An antibody Fv against holo-[acyl-carrier-protein] synthase

The target is holo-[acyl-carrier-protein] synthase from the Patescibacteria group.

Target sequence: MNKLKGVGIDIVDVSRFEKFNSKISDPFLKKVFFEKELGYCFSFKNPAPHLAGTFSAKEAVSKALGVKLFPFSEIEIRHGKDGEPVAFHKGKKISVNISITHTDTVAAAIAVA

Starting Fv, numbered sequentially along each chain: VH: QVQLVQSGAEVKKPGSSVKVSCKASGGTISNYPVSWVRQAPGQGLEWMGWIKPTFGFANYAQKFQGRVIITADESSNTAYMELNSLKSEDTAVYYCAKERQDEDGDDDEPPTFALDIWGQGTMVTVSS VL: DIVLTQTPLSLPVSLGDQASISCRSSQSTEDEDEYSIIHWYLQKPGQSPKLLIYKESNRFSGVPDRFSGSGSGTDFTLKISRVEAEDLGVYFCSQTTGTPIITFGAGTKLELK

Predicted structure:
């Protein structure tokens, strides 16, 4: 049986998330991110790159799975001991390999199912 | 070096609220999480929640969700913890503590919440 | 919820003894689903806790080298090679998980025989 599945990639500008440094109660954050994702991101000194990275990871996972998952309401990104990202759907781990990276200006994620 | 100085001891009646302050000096607390931890007499440590002062983002232990409000005022470099609907089992010393910043660390490393600087503690006594 | 079990709860020693304190977690730090990190604190009588060991094995600044931390998975140990009077007090382990949330062990009182 061939085990090769889909690949998803997403790239997003960090600047899209910099406005939340002063508007943390913005409804957009709660529509796009799960509570655990927000806790993780806002624990960092500068949350914007991590918000952007999490955003791009949710998109990448959705693309890689090739199914109708809504990335913001159905895919949750959690992190392992060394920061490695892990995807969840309805509290259950999804079998997908994820990598996230960023610069000061760009975040990107790849997902391999 | 940052130092955390807390408000003085308080005696409260059941059903009332208490608000404890935690003022930083020798540095700012704005960019890193400040935790609140309590210790009942003769008991262990119990984490209550944290706040990121710059953003006002607070995260709470499930046990305290709905009763605790953690806030910060950047202009005064002060964090606050308010506990409502006090009961006798809320009698404890309440500490604030900040997350350790890794001087050689990468901003991409996951937060560890090792609490390196602690306030002196605030005794809150709840008695009828 | 995570439970941290410290043993022993009380550890009587003579000055100069080696002491060993155990912390066992109900959630492995090697779990790929969510990061988890162990720290150690000492609370001397009448004082606030102070950080001793962070990220399982790293001594905090100013902590003497007679203190060492080790362990992985679910089992962690704090060792004191030669107990001094200033080491007496209550030792707590803590576990941070990826929300982030913090759990403390019940404490181990290191005291003179």
């Amino acid at each position: 049986m061939n085990k090769l599945k889909g690949v998803g990639i997403d790239i997003v500008d960090v600047s899209r998330f910099e406005k939340f440094n002063s508007k943390i109660s913005d409804p957009f954050l709660k529509k796009v991110f799960f509570e655990k994702e927000l806790g993780y991101c806002f624990s960092f000194k500068n949350p914007a790159p991590h918000l952007a990275g999490t955003f791009s990871a949710k998109e990448a996972v959705s693309k890689a799975l090739g199914v109708k998952l809504f990335p913001f309401s159905e895919i949750e990104i959690r992190h392992g001991k060394d920061g490695e990202p892990v995807a969840f759907h309805k509290g259950k781990k999804i079998s997908v390999n994820i990598s996230i990276t960023h610069t000061d200006t760009v975040a990107a994620a790849i997902a391999v199912a | 070096q940052v130092q955390l100085v807390q408000s003085g001891a308080e005696v409260k009646k059941p059903g009332s609220s208490v608000k404890v302050s935690c003022k930083a000096s020798g540095g700012t607390i704005s960019n890193y999480p400040v935790s609140w931890v309590r210790q009942a007499p003769g008991q262990g440590l119990e984490w209550m929640g944290w706040i990121k002062p710059t953003f006002g983002f607070a995260n709470y232990a499930q046990k305290f969700q709905g009763r605790v409000i953690i806030t910060a005022d950047e202009s005064s470099n002060t964090a606050y913890m308010e506990l409502n609907s006090l009961k006798s089992e809320d009698t404890a010393v309440y500490y604030c503590a900040k997350e350790r910043q890794d001087e050689d660390g990468d901003d991409d490393e996951p937060p560890t919440f090792a609490l390196d600087i602690w306030g002196q503690g605030t005794m809150v006594t709840v008695s009828s | 919820d995570i439970v941290l079990t410290q043993t022993p709860l009380s550890l009587p020693v003579s000055l100069g003894d080696q002491a060993s304190i155990s912390c066992r977690s109900s959630q492995s730090t090697e779990d790929e689903d969510e990061y988890s990190i162990i720290h150690w604190y000492l609370q001397k009588p009448g004082q606030s806790p102070k950080l001793l060991i962070y990220k399982e094995s790293n001594r905090f600044s100013g902590v003497p080298d007679r203190f060492s931390g080790s362990g992985s998975g679910t089992d962690f140990t704090l060792k004191i090679s030669r107990v001094e009077a200033e080491d007496l007090g209550v030792y707590f382990c803590s576990q941070t998980t990826g929300t982030p949330i913090i759990t403390f062990g019940a404490g181990t009182k290191l005291e003179l025989k």

All structures and changes in binding described here are computed from modelled interfaces, and none is measured.

The first step, heavy-chain W50N, makes predicted binding far weaker than in the starting design, which remains the baseline. Trp50, in CDR-H2, lies against Gly39, Phe42 and Ser43 of a target helix, and with Asn in its place the complex cannot be modelled reliably. A small polar amide is probably unable to cover the surface that the broad indole ring does.

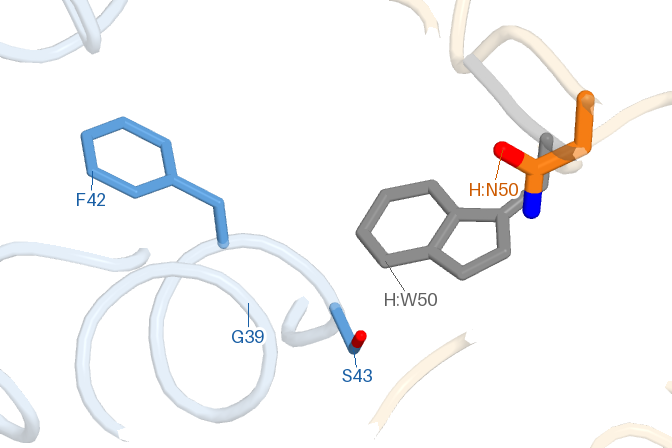
Heavy-chain W50N is shown with the old side chain in gray, the new one in orange, and target Gly39, Phe42 and Ser43 in blue. Dashes in these pictures mark polar contacts in a single prediction; the text follows the consensus of the predictions, so the two can differ.

Light-chain E56N, in CDR-L2, is disfavored by the calculation and is set aside. The substitution removes a negative charge, but neither Glu nor Asn touches the target consistently, so the contacts do not explain the loss.

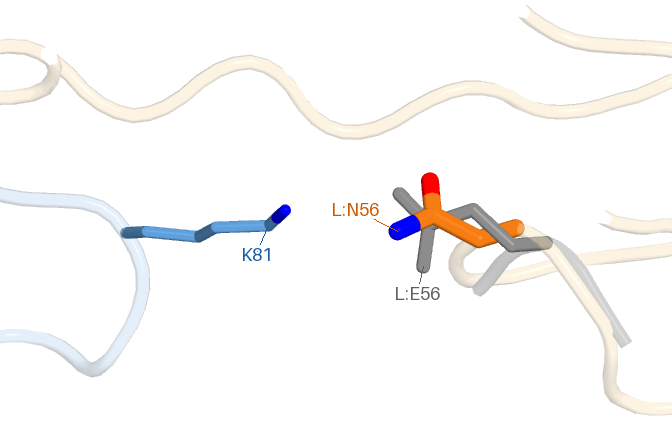
Light-chain E56N is shown with target Lys81.

The next step combines heavy-chain F57R+E109Y with light-chain Y35T and gives a large predicted loss. In the baseline, heavy-chain Phe57 of CDR-H2 rests on a nonpolar patch of target Ile24, Leu38, Gly39 and Phe42, while Glu109 of CDR-H3 only grazes target Phe44. Light-chain Tyr35, in CDR-L1, lies along target His79 and Gly80 and shares a backbone hydrogen bond with His79. The variant has no dependable binding geometry. A charged Arg on the nonpolar patch is a plausible cause, but the three effects cannot be separated.

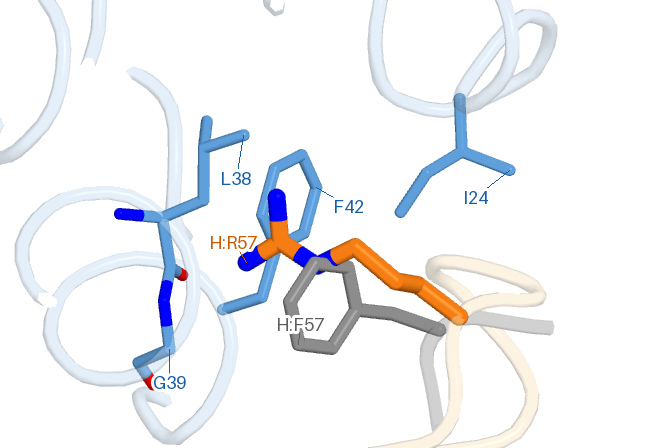
Heavy-chain F57R is laid onto the baseline pose beside target Ile24, Leu38, Gly39 and Phe42.

With light-chain E34R, a charge reversal in CDR-L1, predicted binding is weaker. Glu34 makes only glancing contact with target Lys36, His79 and Gly80, and Arg does no more with His79, Gly80 and Lys81. The cost appears in its light-chain neighbors: Asp33 loses its contact with target Phe88 and its salt bridge to Lys93, and Tyr35 loses its backbone bond to target His79. A positive charge may displace this acidic loop from a lysine-rich surface.

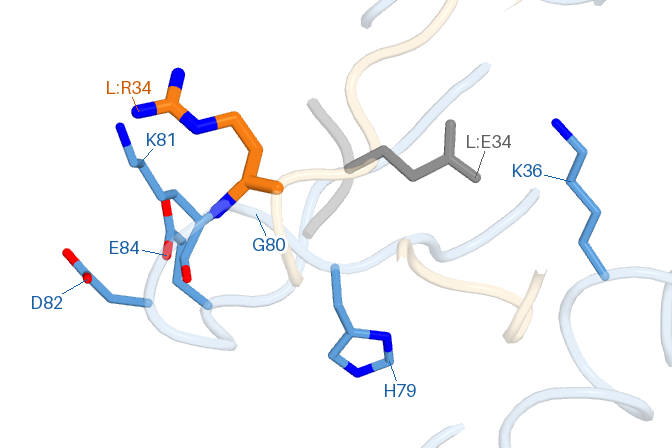
Light-chain E34R appears with target Lys36, His79, Gly80 and Lys81.

Heavy-chain D108Y is far inferior by the score. Asp108 reaches from CDR-H3 to hydrogen-bond with target His102, whereas the Tyr variant cannot be placed on the target with confidence. A compact carboxylate is a good partner for histidine, and a bulky phenol is unlikely to reproduce its geometry.

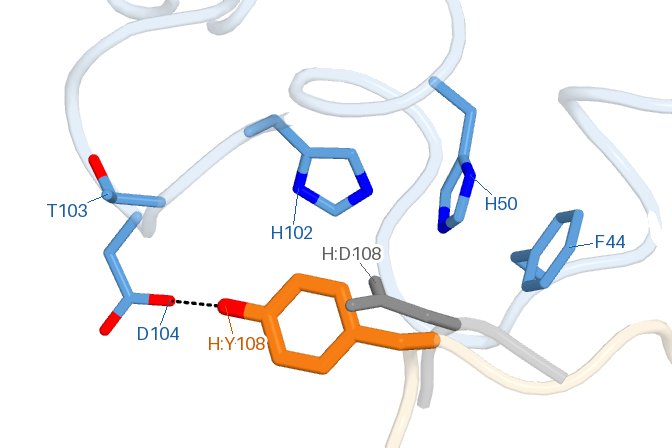
Heavy-chain D108Y is drawn near target Phe44, His50 and His102.

A large predicted loss also follows heavy-chain F55L. The ring of Phe55, in CDR-H2, sits against target Asn21, Phe42 and Pro47, and no reliable complex emerges with Leu. Since Leu is also hydrophobic, the site seems to need something more specific, probably a flat aromatic face to meet the target's Phe and Pro rings.

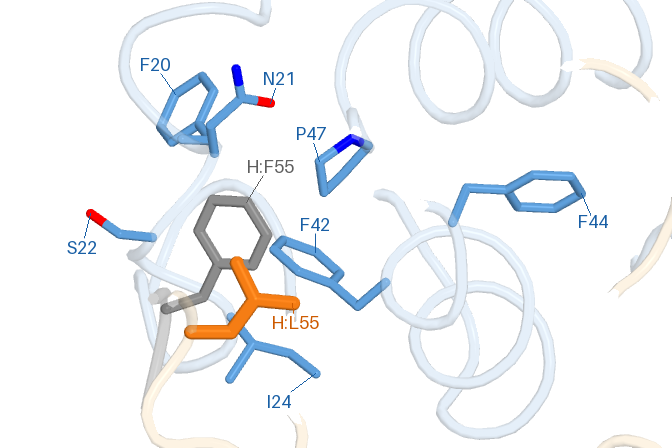
Heavy-chain F55L is shown among target Asn21, Phe42 and Pro47.

Heavy-chain D108N+P111L together with light-chain T29I is strongly disfavored by the calculation, so the starting design is still the baseline. The step neutralizes the CDR-H3 partner of target His102 and replaces a proline of the same loop that rests on target Ser43 and Phe44. Light-chain Thr29, in CDR-L1, has no persistent contact. The variant's placement is too uncertain to reveal new contacts, and no single substitution can be blamed.

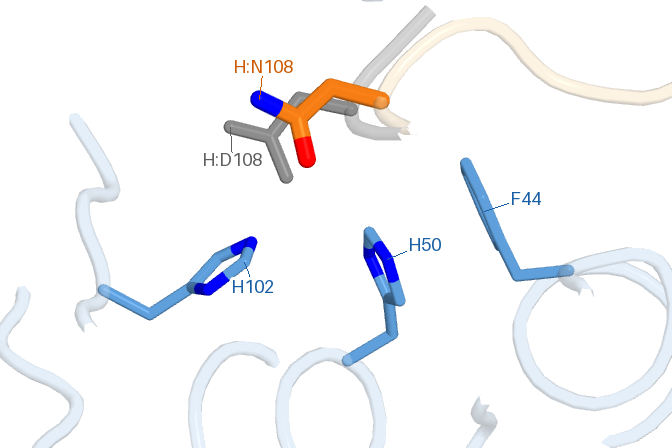
Heavy-chain D108N appears beside target Phe44, His50 and His102.

Light-chain T99S brings a predicted gain and becomes the baseline. In CDR-L3, Thr99 leans on target Lys36, while Ser99 forms a backbone-to-backbone hydrogen bond with target Tyr40. Ser keeps the hydroxyl but lacks the branching methyl group, which may let the loop settle more easily against the helix.

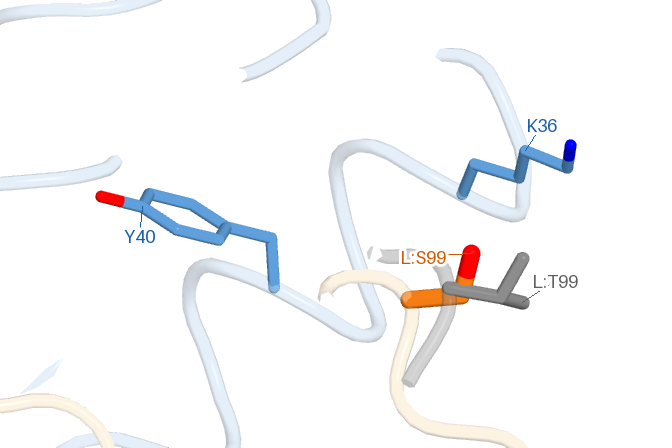
Light-chain T99S is shown with target Lys36 and Tyr40.

Against this new baseline, light-chain Y35P makes predicted binding much weaker. Pro still touches target His79, along with Gly80 and Lys81, but the backbone bond that Tyr35 makes to His79 disappears, as does one between light-chain Asp31 and target Lys81. Proline has no amide hydrogen and restricts backbone angles, so it probably disrupts the pairing of CDR-L1 with this target strand.

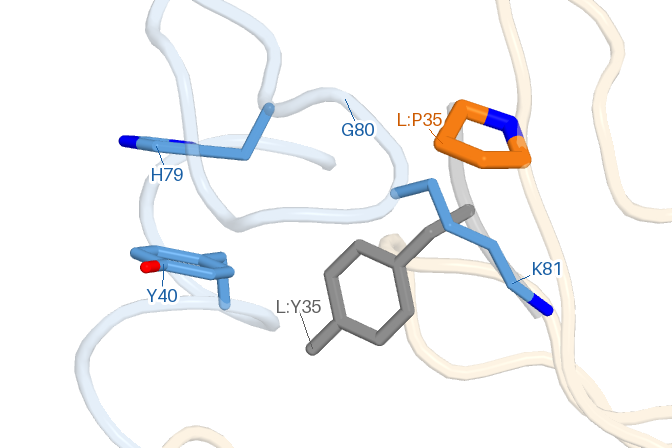
Light-chain Y35P is drawn alongside target His79, Gly80 and Lys81.

Heavy-chain F55Y+F57Y+P111G is superior by the score, and all three substitutions enter the baseline. Both tyrosines keep the contacts of the phenylalanines they replace, and Tyr57 adds a hydrogen bond to the backbone of target Gly39. Where Pro111 lies against target Ser43 and Phe44, Gly111 uses its backbone to hydrogen-bond with Ser43, plausibly helped by its flexibility and free amide.

Elsewhere in CDR-H3, Asp107 now meets target Lys45, Asp108 bonds to target His50, and Pro110 touches target Tyr40, although light-chain Asp31 loses its backbone bond to target Lys81. Adding polar bonds while preserving aromatic packing may account for the gain, but the credit belongs to the set.

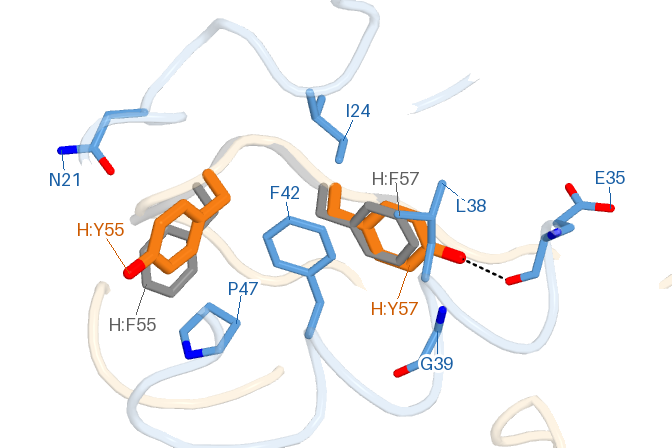
Heavy-chain F55Y+F57Y is shown with target Asn21, Ile24, Leu38, Gly39, Phe42 and Pro47.

The calculation favors the next step, light-chain P100A, which is also carried forward. Pro100 of CDR-L3 presses on target Gly39 and Ser43, and the smaller Ala hardly reaches them. Heavy-chain Tyr57 and Pro110 also lose touch with target Ile24 and Tyr40, respectively, but light-chain Asp31 regains its backbone bond to target Lys81. The local contacts do not explain the gain, though releasing the proline's constraint may let the light chain seat better.

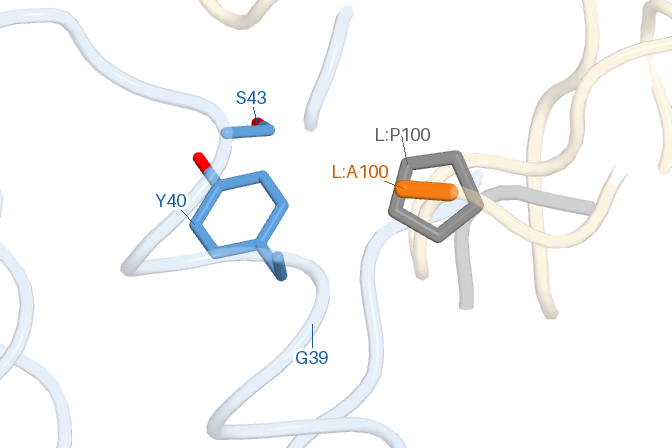
Light-chain P100A appears with target Gly39, Tyr40 and Ser43.

Heavy-chain Y57L produces a large predicted loss. Tyr57 covers target Leu38, Gly39 and Phe42 and hydrogen-bonds to the Gly39 backbone, while the Leu variant yields no trustworthy model of the complex. Leu offers neither ring nor hydroxyl, suggesting that here, as at heavy-chain position 55, hydrophobicity alone is insufficient.

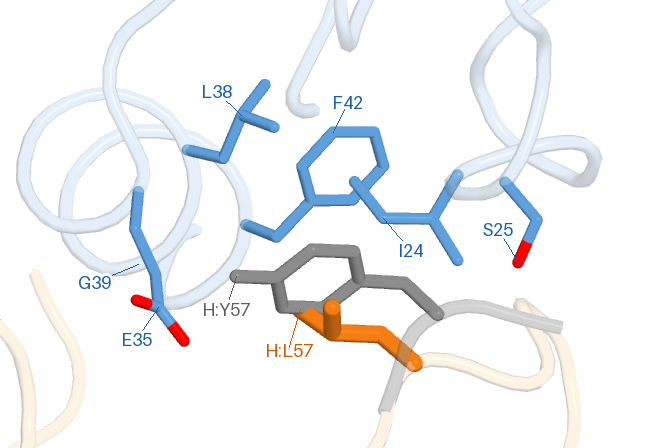
Heavy-chain Y57L is drawn beside target Leu38, Gly39 and Phe42.

Light-chain D33N leaves predicted binding essentially unchanged, and the baseline keeps Asp. Both side chains lie against target Phe88 and Lys93, and Asn replaces the salt bridge to Lys93 with a hydrogen bond. A neutral polar group of similar shape apparently serves about as well as the charge.

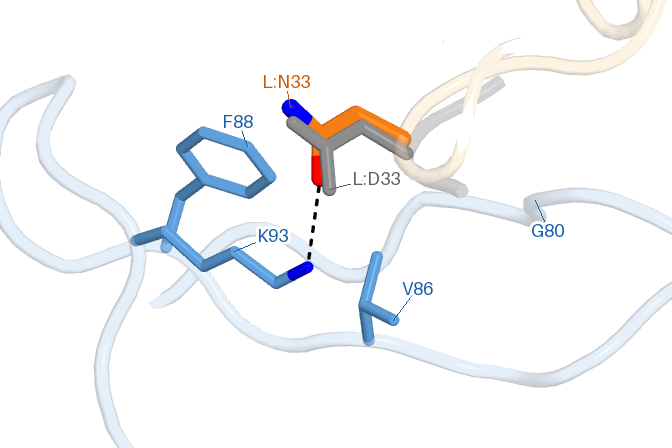
Light-chain D33N is shown near target Phe88 and Lys93.

Light-chain G98N is inferior by the score. Gly98, in CDR-L3, only brushes target Tyr40, whereas Asn hydrogen-bonds to the backbone of target His79. The contacts of CDR-L1 shift with it: Glu32 gains a backbone bond to target Gly80, Asp33 touches target Val86, and Glu34 forms a salt bridge with target Arg78. In exchange, light-chain Glu30 and Asp31 release target Lys81, and heavy-chain Tyr57 loses its packing against target Gly39. The new interactions seem not to repay those they displace.

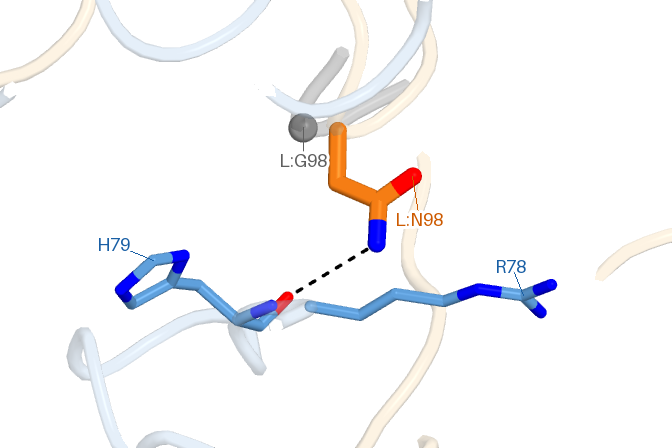
Light-chain G98N appears beside target Arg78 and His79.

Predicted binding is weaker when heavy-chain G56R is combined with light-chain D31E+S99P. Heavy-chain Arg56, in CDR-H2, touches target Ser22 but lacks the backbone bond that Gly56 makes to it. Light-chain Glu31 merely skims target Gly80 and Lys81, giving up the backbone bond of Asp31, while Pro99 rests on target Lys36 just as Ser99 does in the current baseline. Light-chain Glu34 gains a backbone bond to target His79, but Asp33 parts from target Lys93. The lost backbone bonds may matter, although this step isolates none of the substitutions.

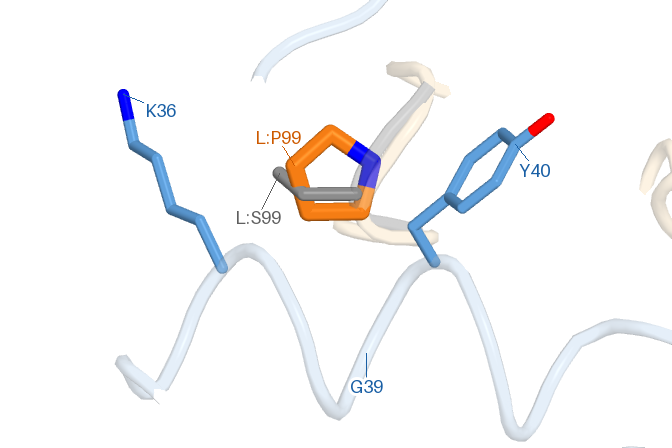
Light-chain S99P is drawn with target Lys36, Gly39 and Tyr40.

The calculation strongly disfavors heavy-chain Y57V. Val keeps contact with target Phe42 but trades Leu38 and Gly39 for Ser22 and Ile24, and the hydrogen bond to Gly39 is gone. Heavy-chain Tyr55 likewise moves from target Phe42 to Asn21 and Ser22, heavy-chain Phe113 leaves target Ser43, and light-chain Asp31 loses its bond to target Lys81. Taken with the Leu result, this suggests that an aromatic ring at position 57 holds CDR-H2 against the helix.

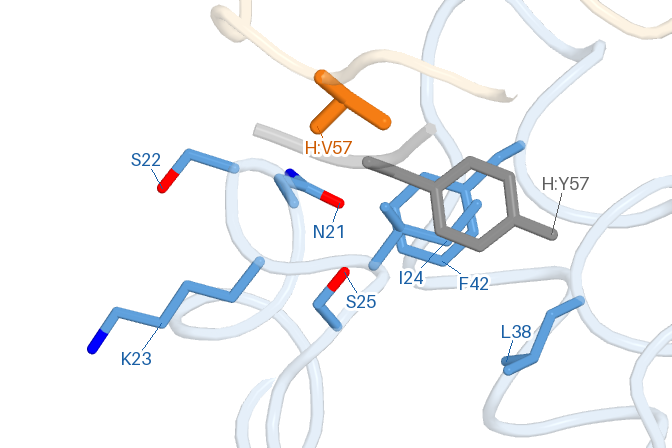
Heavy-chain Y57V is shown among target Ser22, Ile24, Leu38 and Phe42.

Heavy-chain D108Y+E109V with light-chain S99Q gives a large predicted loss, and the baseline stands. Before the change, heavy-chain Asp108 hydrogen-bonds to target His50 and His102, heavy-chain Glu109 grazes target Phe44, and light-chain Ser99 touches target Lys36. Afterward, no binding geometry is credible. D108Y alone is very costly in the starting design and is the likeliest cause, though the other substitutions may contribute.

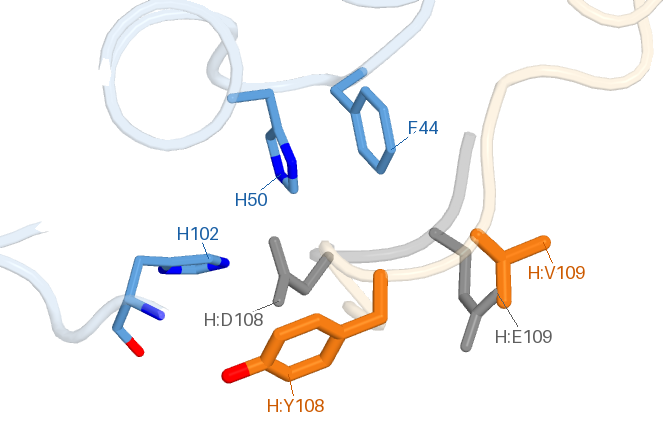
Heavy-chain D108Y+E109V is laid onto the baseline pose near target Phe44, His50 and His102.

The best design carries heavy-chain F55Y+F57Y+P111G and light-chain T99S+P100A. Its predicted binding is far stronger than that of the starting Fv, and its interface is modelled with confidence.

Final sequence: VH: QVQLVQSGAEVKKPGSSVKVSCKASGGTISNYPVSWVRQAPGQGLEWMGWIKPTYGYANYAQKFQGRVIITADESSNTAYMELNSLKSEDTAVYYCAKERQDEDGDDDEPGTFALDIWGQGTMVTVSS VL: DIVLTQTPLSLPVSLGDQASISCRSSQSTEDEDEYSIIHWYLQKPGQSPKLLIYKESNRFSGVPDRFSGSGSGTDFTLKISRVEAEDLGVYFCSQTTGSAIITFGAGTKLELK

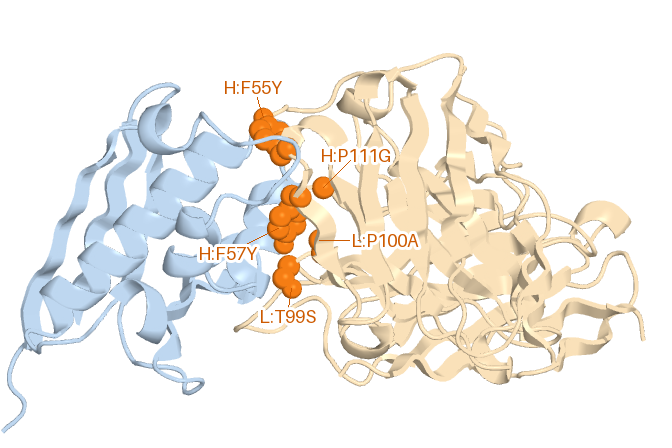
The final complex shows the target in pale blue and the Fv in pale orange, with side chains that differ from the start as orange spheres.

The predictions favor a binder that covers the target helix around Gly39 and Phe42 with aromatic side chains: Trp at heavy-chain position 50, and Tyr or Phe at 55 and 57, with Tyr at both in the best design. Nearby, heavy-chain Lys52 and Gly56 bond to the target backbone. In CDR-H3, they favor a compact Asp108 facing target His50 and His102 and, in company with the two tyrosines, a Gly111 whose backbone can bond to target Ser43.

On the light chain, the predictions favor small residues in CDR-L3, namely Gly98, Ser99 and Ala100, and an acidic CDR-L1 whose backbone at Asp31 and Tyr35 pairs with target Lys81 and His79. Light-chain position 33 can meet target Lys93 with either Asp or Asn. The changes to avoid are nonaromatic replacements for the CDR-H2 rings, a bulky ring at heavy-chain 108, a positive charge at light-chain 34, proline at light-chain 35 and, for reasons the contacts do not reveal, Asn at light-chain 56.